What a nanobody needs to hold this integron protein, one swap at a time

The surface that the binder covers is a patch of strands and loops on Integron, a protein from Alphaproteobacteria whose sequence here may be just one domain. The binder is a nanobody, and its residues are numbered straight along the chain. Everything below, structures and outcomes alike, is computed by a structure predictor, and no experiment has checked it.

The target's sequence: MFALATLAVALAGPAAQAQQARPVQVGGDGTMDACSGIGQVTGLRPGGDGFLSVRAGPDASRAEVDRLGAGTQLHLCDADGAWLGVVYADDESADCGVTSPVPGRSAYAGPCRSGWVHSRFVNIVAG

The starting binder's sequence: QVQLQESGGGLVQAGGSLRLSCAASGYTSGIQRTGWYRQAPGKEREFVAAIVRDGDTNYADSVKGRFTISRDNAKNTVYLQMNSLKPEDTAVYYCAALVYGDGLMVYWGQGTQVTVSS

Co-folded model of the target and the binder:
């Protein structure tokens, strides 16, 4: 009388893929700054509470990790399609460690914030 | 390396139209975004319009409805059609491109003068 219960092995599903962050890569060929351009958030709705979403990956379906106001300055470091990988800080004078050369591309691991923004909202101000 | 060459600037009467071109050469397959900027004497350079690799566009409020940015991929050229021009549109117009290769780089053209007379 009565059964051995065997529990199934845990499943890997598509939800695990949706959680993966895509790190912003910094660096290049070793001769230029790790992030050589400066952008600024622009083109948000006038008169509203508009903001630019920062995403965990280069896709509007990825988790929102931050929200930026108009005029926020961004180091321009990475790209994937229409999305830019950026590094930024609350304080414009903060040293994010991306304004000097590094010997190739690597995931950003410095003290500043990083993430992905749609490039239509980024005005190039230097570079 | 990308080189950008603007053309199409000149003198035009208020209410008129002008079409600027930004021809790109070199590593053009890496271009992610091309934009137009302008600088009037005594003023800071300001954003005008941009077109993203996927075709999305953005415009400064001061030019919406009058200017149109477009792209011809076969010619590696981005255009700025400027209609209903006003004297306050007088400026040097620059194109700039974000280019992804061994890193993300910004390249600028040398600029083209647009003068709108009353």
């Amino acid at each position: 009388m009565f059964a051995l219960a065997t529990l199934a092995v845990a499943l890997a599903g598509p939800a695990a893929q949706a959680q993966q962050a895509r790190p912003v890569q910094v660096g290049g060929d070793g001769t230029m700054d790790a992030c050589s351009g400066i952008g600024q958030v622009t083109g948000l709705r006038p008169g509203g509470d508009g903001f630019l979403s920062v995403r965990a990956g280069p896709d509007a379906s990825r988790a929102e990790v931050d929200r930026l106001g108009a005029g926020t300055q961004l180091h321009l470091c990475d790209a994937d399609g229409a999305w830019l990988g950026v590094v930024y800080a609350d304080d414009e004078s903060a040293d994010c460690g991306v304004t000097s050369p590094v010997p190739g591309r690597s995931a950003y691991a410095g003290p500043c914030r990083s993430g992905w923004v749609h490039s239509r909202f980024v005005n190039i101000v230097a570079g | 390396q990308v080189q950008l060459q603007e053309s199409g600037g000149g003198l035009v009467q208020a209410g008129g139209s002008l079409r600027l071109s930004c021809a790109a050469s070199g590593y053009t397959s890496g271009i992610q975004r091309t934009g137009w900027y302008r600088q009037a004497p005594g003023k800071e350079r300001e954003f005008v319009a941009a077109i993203v690799r996927d075709g999305d566009t953005n415009y400064a409020d001061s030019v919406k409805g009058r200017f149109t940015i477009s792209r011809d991929n076969a010619k590696n050229t981005v255009y700025l059609q400027m209609n209903s021009l006003k004297p306050e549109d007088t400026a040097v117009y620059y194109c700039a491109a974000l280019v992804y290769g061994d890193g993300l780089m910004v390249y600028w053209g040398q600029g083209t003068q647009v003068t709108v007379s009353s």

The target's patch is mixed. L76, L84 and I124 are oily; D33 and D78 carry negative charge, R105 and R120 positive. In the starting binder, L98 packs on the oily residues, Y100 reaches D78, A79 and R105, and D56 and N58 meet R120. Each variant below is compared with the running best, which at first is this starting binder.

If you tried V106->I in the binder, what outcome for binding would you anticipate? Essentially no change is predicted, so the start remains the running best. V106, in CDR3, packs on the target's I124 and G127, and I106 does the same. The two side chains are both oily and differ little in size, which probably explains the even result. Y100 gains a hydrogen bond to R105, while L98 loses its packing on L76.

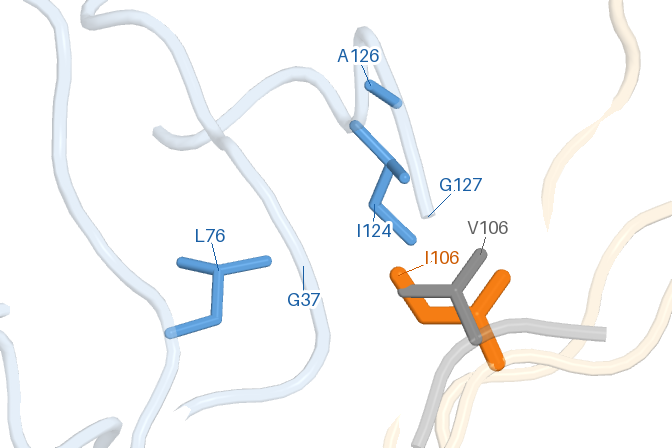
V106->I in close-up, with the old side chain gray, the new one orange, and the target's G37, L76, I124, A126 and G127 blue. The close-ups each come from a single predicted structure, whose polar contacts are dashed; the text counts only contacts that most of the models share.

How would G103->R change the binder's engagement with the target? It is predicted to strengthen it by a large margin, and this variant becomes the running best. G103, in CDR3, has almost no contact with the target. R103's side chain hydrogen-bonds to the backbone of D33 and A34, and its positive charge probably also suits a spot beside acidic D33. Elsewhere, Q32 gains a hydrogen bond to the backbone of G81, and R53 now packs on G81.

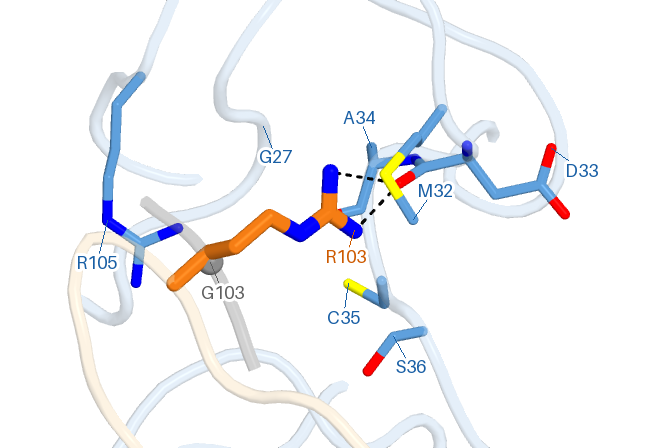
G103->R in close-up, with the target's G27, M32, D33, A34, C35, S36 and R105.

Does Q32->P leave binding intact? Yes, and the prediction is that it improves it, so P32 joins R103 in the running best. Q32, in CDR1, packs on the target's A79 and hydrogen-bonds to the backbone of G81. P32 gives up both and packs on L84 instead, an oily partner that plausibly suits a nonpolar side chain. Nearby, R33 gains a hydrogen bond to the backbone of R120, and Y37 packs on N123. V52 trades A82 and H118 for S119.

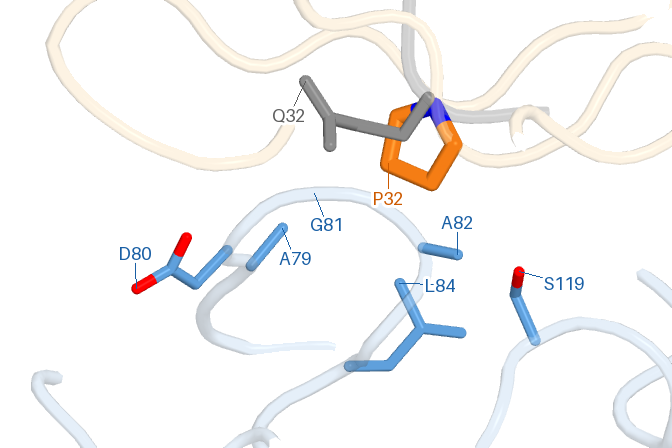
Q32->P in close-up, with the target's A79, D80, G81, A82, L84 and S119.

With R53->Y + L98->N, is binding to the target tightened or loosened? Seemingly neither, by prediction, and the running best stays. In CDR2, Y53 packs on the target's G81 and A82 just as R53 does. In CDR3, N98 keeps L98's contacts with L84 and I124 but loses L76. Y100 also loses its contacts with D78. The kept contacts may be what holds the result level, though the pair cannot show whether one swap offsets the other.

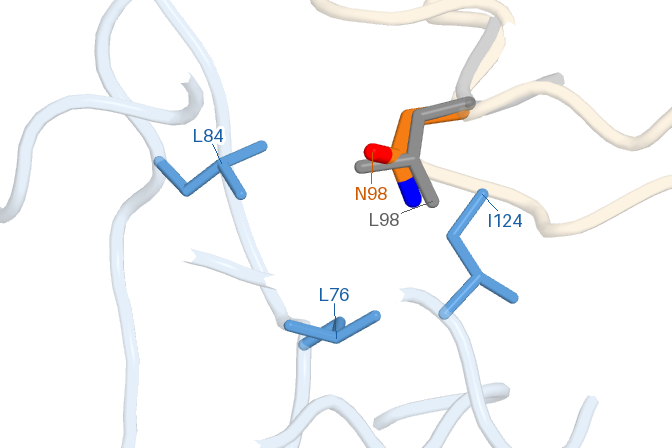
L98->N in close-up, with the target's L76, L84 and I124.

If you tried P32->Y + L104->R in the binder, what outcome for binding would you anticipate? A large decline is predicted, and the running best is kept. The variant settles into no reliable pose, so its new contacts cannot be read. What is at stake is P32's packing on the target's L84 and L104's place in CDR3, where it packs on L76, C77, D78 and A79 while its backbone hydrogen-bonds to S36. A charged arginine is probably unwelcome beside L76, but the swaps came together and neither can be blamed alone.

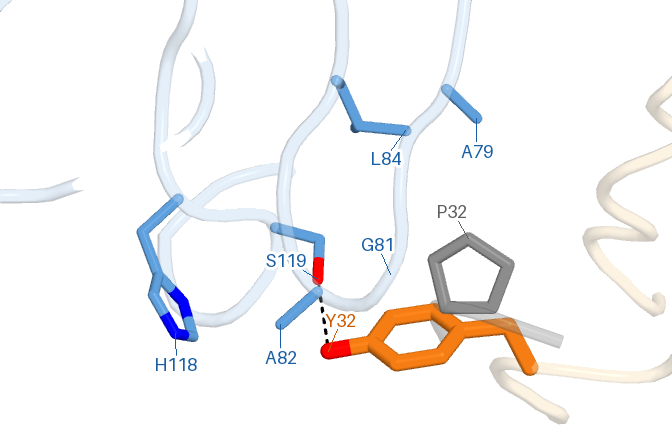
P32->Y in close-up, with the target's A79, G81, A82, L84, H118 and S119.

How would V106->E change the binder's engagement with the target? It is predicted to weaken it badly, so V106 stays. This is the CDR3 position where isoleucine made no difference, packed on the target's I124 and G127. Glutamate brings a negative charge to that oily contact, a likely reason for the fall. The predicted placement of the variant is too uncertain to say where E106 ends up.

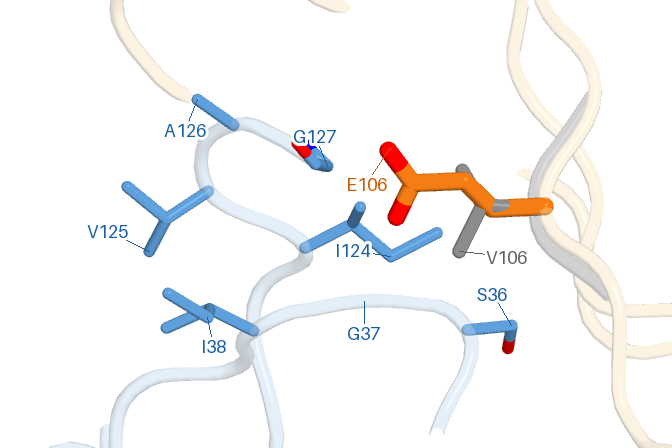
V106->E in close-up, with the target's S36, G37, I38, I124, V125, A126 and G127.

Does L98->Y + R103->P leave binding intact? No, the prediction is that it impairs binding severely, and the running best does not change. R103's side chain hydrogen-bonds to the backbone of the target's D33 and A34, and proline's side chain has nothing to make such bonds with. That loss probably hurts. L98->Y, which puts a larger ring where leucine packs on L76, L84 and I124, may contribute too. Without a trustworthy pose, the shares cannot be divided.

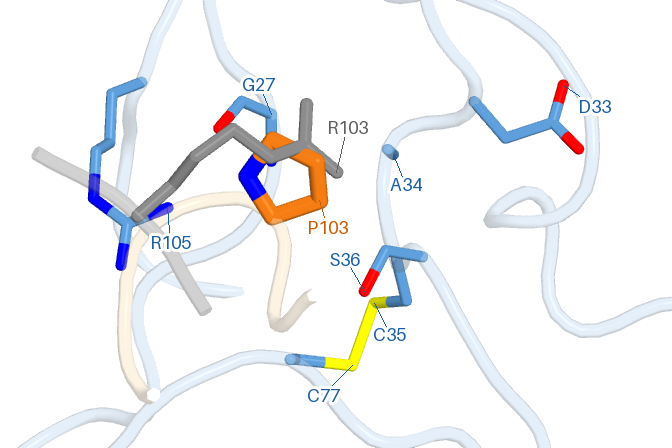
R103->P in close-up, the variant laid onto the earlier design's pose, with the target's G27, D33, A34, C35, S36, C77 and R105.

With D54->N, is binding to the target tightened or loosened? Loosened, and heavily, by the prediction; D54 is retained. This CDR2 aspartate packs on the target's A82 and hydrogen-bonds to H118. Asparagine is almost the same size but has no negative charge, so the charge itself may matter near H118. The variant's own contacts are not predicted clearly enough to test that idea.

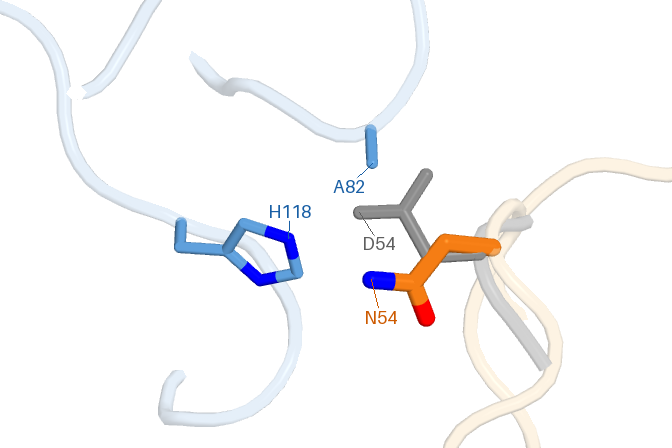
D54->N in close-up, the variant laid onto the earlier design's pose, with the target's A82 and H118.

If you tried L98->V + V106->I in the binder, what outcome for binding would you anticipate? A large decline is predicted, and the running best holds. I106 keeps the contacts with the target's I124 and G127, whereas V98 keeps only I124 and loses L76 and L84. Valine is shorter than leucine, which may be why. V106->I was neutral alone in the starting binder, so suspicion leans toward L98->V, but that swap was not tested by itself. P32 also loses L84, and R33 its hydrogen bond to R120's backbone.

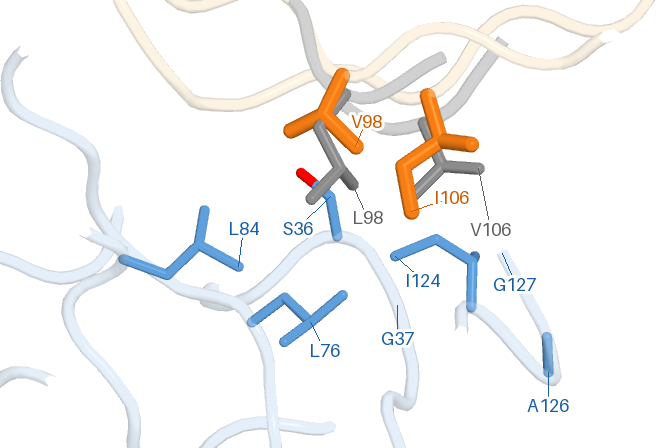
L98->V and V106->I in close-up, with the target's S36, G37, L76, L84, I124, A126 and G127.

How would P32->K change the binder's engagement with the target? It is predicted to weaken it greatly, so P32 remains. K32 packs on the target's A79 rather than L84, and a charged side chain is probably a poor match for that oily neighbor. The surroundings shift as well: R53 loses G81 and A82, and R33 loses its hydrogen bond to the backbone of R120. V52's new contact with A82 and Y100's with R105 do not make up for this.

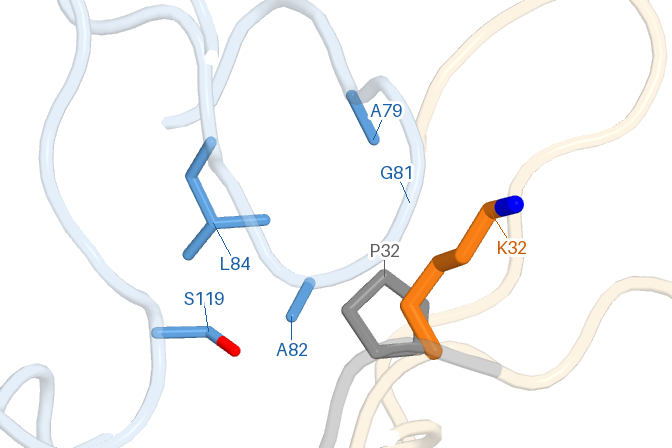
P32->K in close-up, with the target's A79, G81, A82, L84 and S119.

Does L104->F leave binding intact? No, the prediction is that it impairs binding severely, and L104 stays in place. Both residues are oily, so oiliness alone is not enough here. Phenylalanine's larger ring may not fit where leucine packs on the target's L76, C77, D78 and A79. That remains a guess, because the variant has no dependable pose.

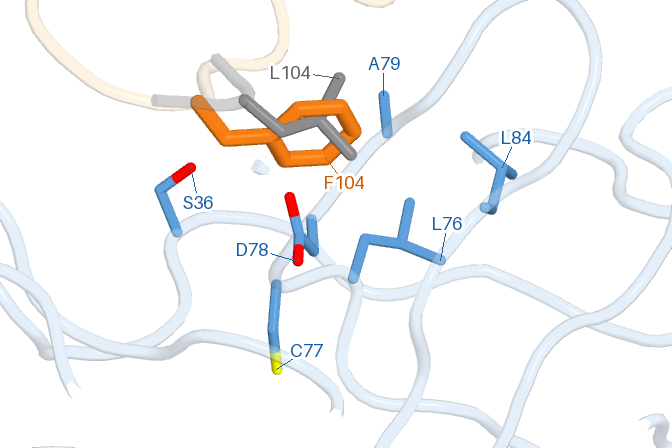
L104->F in close-up, with the target's S36, L76, C77, D78, A79 and L84.

With T57->D + V106->H, is binding to the target tightened or loosened? Much loosened, according to the prediction, and neither swap is kept. The contacts do not explain so large a fall. H106 still packs on the target's I124 and even hydrogen-bonds to the backbone of S36, losing only G127. In CDR2, D57 touches R120 as lightly as T57 does. Which swap does the harm is left open.

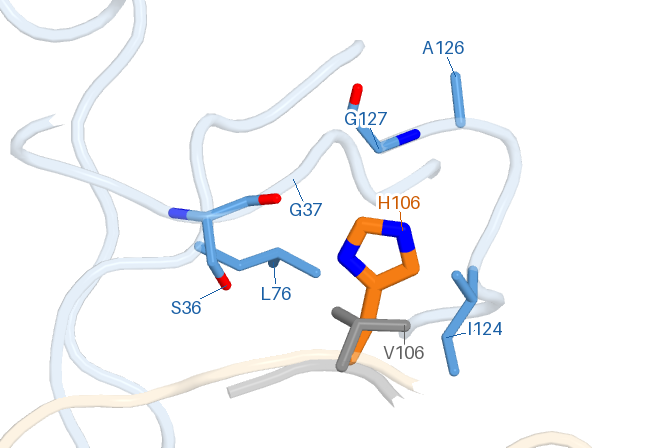
V106->H in close-up, with the target's S36, G37, L76, I124, A126 and G127.

If you tried Y100->G in the binder, what outcome for binding would you anticipate? A plain decline is predicted, and Y100 is kept. This CDR3 tyrosine hydrogen-bonds to the target's D78 and R105 and packs on D78 and A79. Glycine has no side chain to replace any of that, the likely reason for the loss. L98 also loses L76, and V106 loses I124, while R103 gains packing on M32.

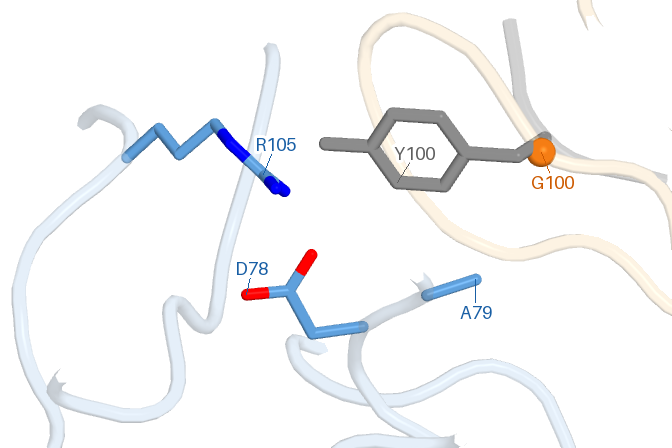
Y100->G in close-up, with the target's D78, A79 and R105.

How would P32->Q + R33->Q change the binder's engagement with the target? It is predicted to strengthen it, and the running best now carries Q32, Q33 and R103. Q32 hydrogen-bonds to S119 and to the backbone of G81 and A82 on the target, and still packs on L84. Q33 keeps R33's bonds to the backbone of S119 and V122 and adds one to S119's side chain, but gives up R120. Uncharged, polar glutamines probably suit these partners, though the credit is shared.

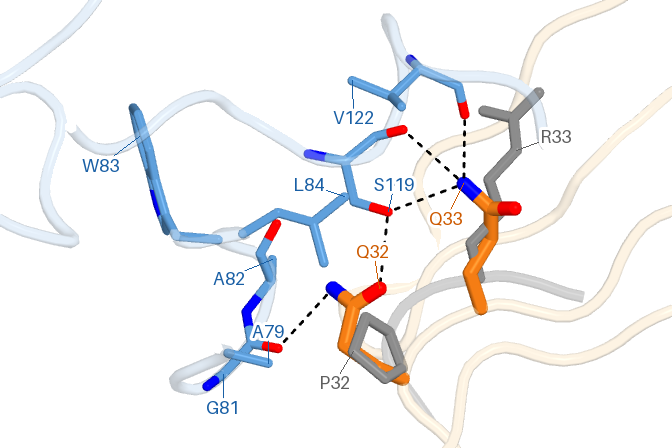
P32->Q and R33->Q in close-up, with the target's A79, G81, A82, W83, L84, S119 and V122.

Does V106->I leave binding intact in this new background? Yes, essentially untouched, by prediction, so V106 stays. I106 again packs on the target's I124 and G127, as expected of two similar oily side chains. R103 exchanges its hydrogen bond to A34's backbone for one to S36, and F47 gains packing on T42.

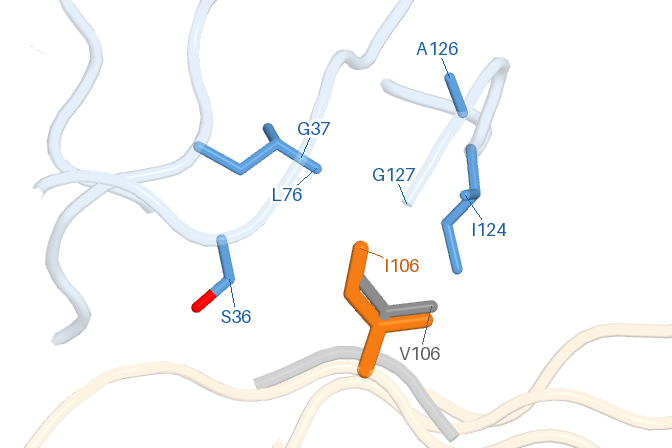
V106->I in the newer design in close-up, with the target's S36, G37, L76, I124, A126 and G127.

With T57->F + V106->S, is binding to the target tightened or loosened? Seemingly neither, the prediction says, and the running best is unchanged. F57 keeps the hydrogen bond to the target's R120, which the binder's backbone makes whatever the side chain. S106 still packs on I124 and hydrogen-bonds to the backbone of G127. Serine is small and uncharged, which may be why it is tolerated, although T57->F could be masking a small effect.

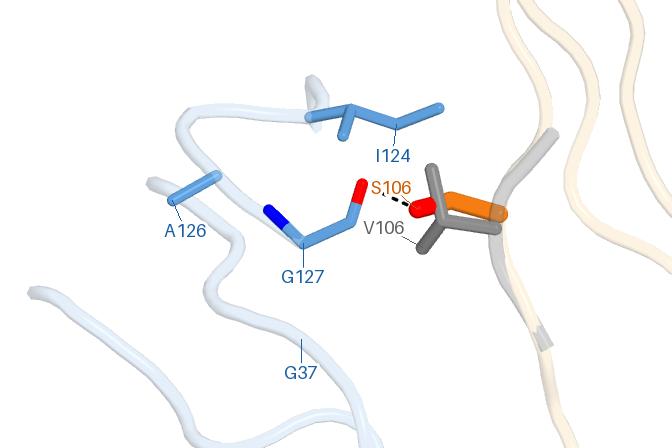
V106->S in close-up, with the target's G37, I124, A126 and G127.

If you tried Y100->F in the binder, what outcome for binding would you anticipate? Essentially no change is predicted, and Y100 stays. F100 loses the hydrogen bonds to the target's D78 and R105 but keeps its packing on A79. Since glycine did worse here, the aromatic ring probably matters more than the hydroxyl.

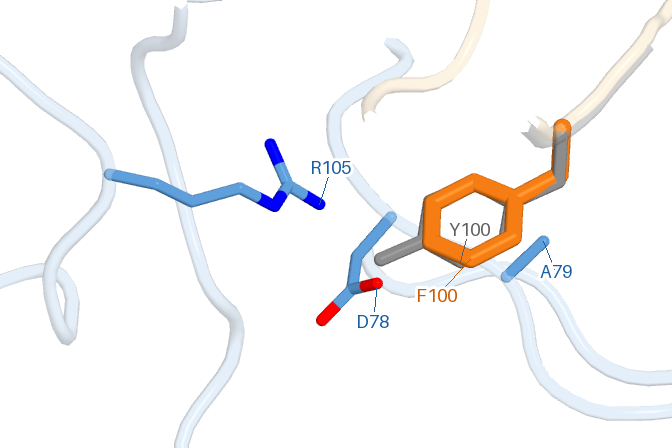
Y100->F in close-up, with the target's D78, A79 and R105.

The overall best is therefore the variant with Q32, Q33 and R103. It differs from the starting binder by R33->Q and G103->R, since position 32 has returned to glutamine, and it is predicted to bind far better than the start.

The final binder's sequence: QVQLQESGGGLVQAGGSLRLSCAASGYTSGIQQTGWYRQAPGKEREFVAAIVRDGDTNYADSVKGRFTISRDNAKNTVYLQMNSLKPEDTAVYYCAALVYGDRLMVYWGQGTQVTVSS

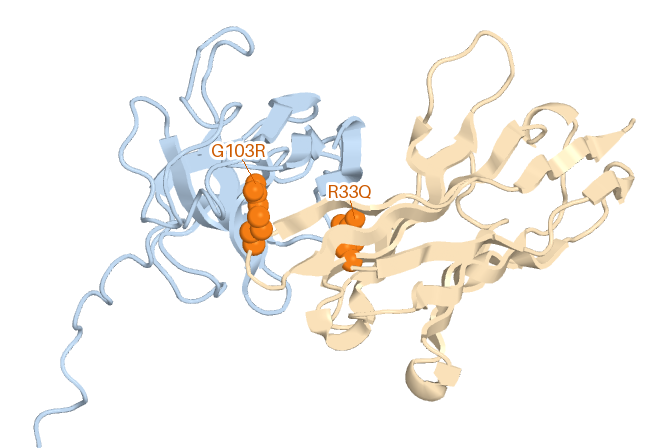
The whole final complex, target pale blue and binder pale orange, with the side chains that differ from the start as orange spheres.

What does this target want from a binder? The predictions favor a long, positively charged side chain at 103, reaching the backbone of D33 and A34; G103->R is the clearest single gain. At 104 they favor leucine against L76 and C77, and phenylalanine, tried alone, is heavily penalized. At 106, keep a small or medium uncharged side chain near I124 and G127: valine and isoleucine are interchangeable, serine looks tolerable, and glutamate is to be avoided. Histidine is doubtful, having failed only alongside T57->D.

At 100, keep an aromatic ring over A79. At 54, keep the aspartate near A82 and H118, since even asparagine is predicted to cost a great deal. At 32, proline and glutamine both appear in improved designs, while lysine is strongly disfavored. Glutamine at 33 looks good beside Q32, but was never tried without a change at 32.

Position 98 is less settled. Leucine is the safe choice against L84 and I124; asparagine passed alongside R53->Y, while valine and tyrosine each failed in company with another swap. Overall, the predictions favor uncharged side chains against the oily strand residues, and polar or charged ones where they can hydrogen-bond to the loops.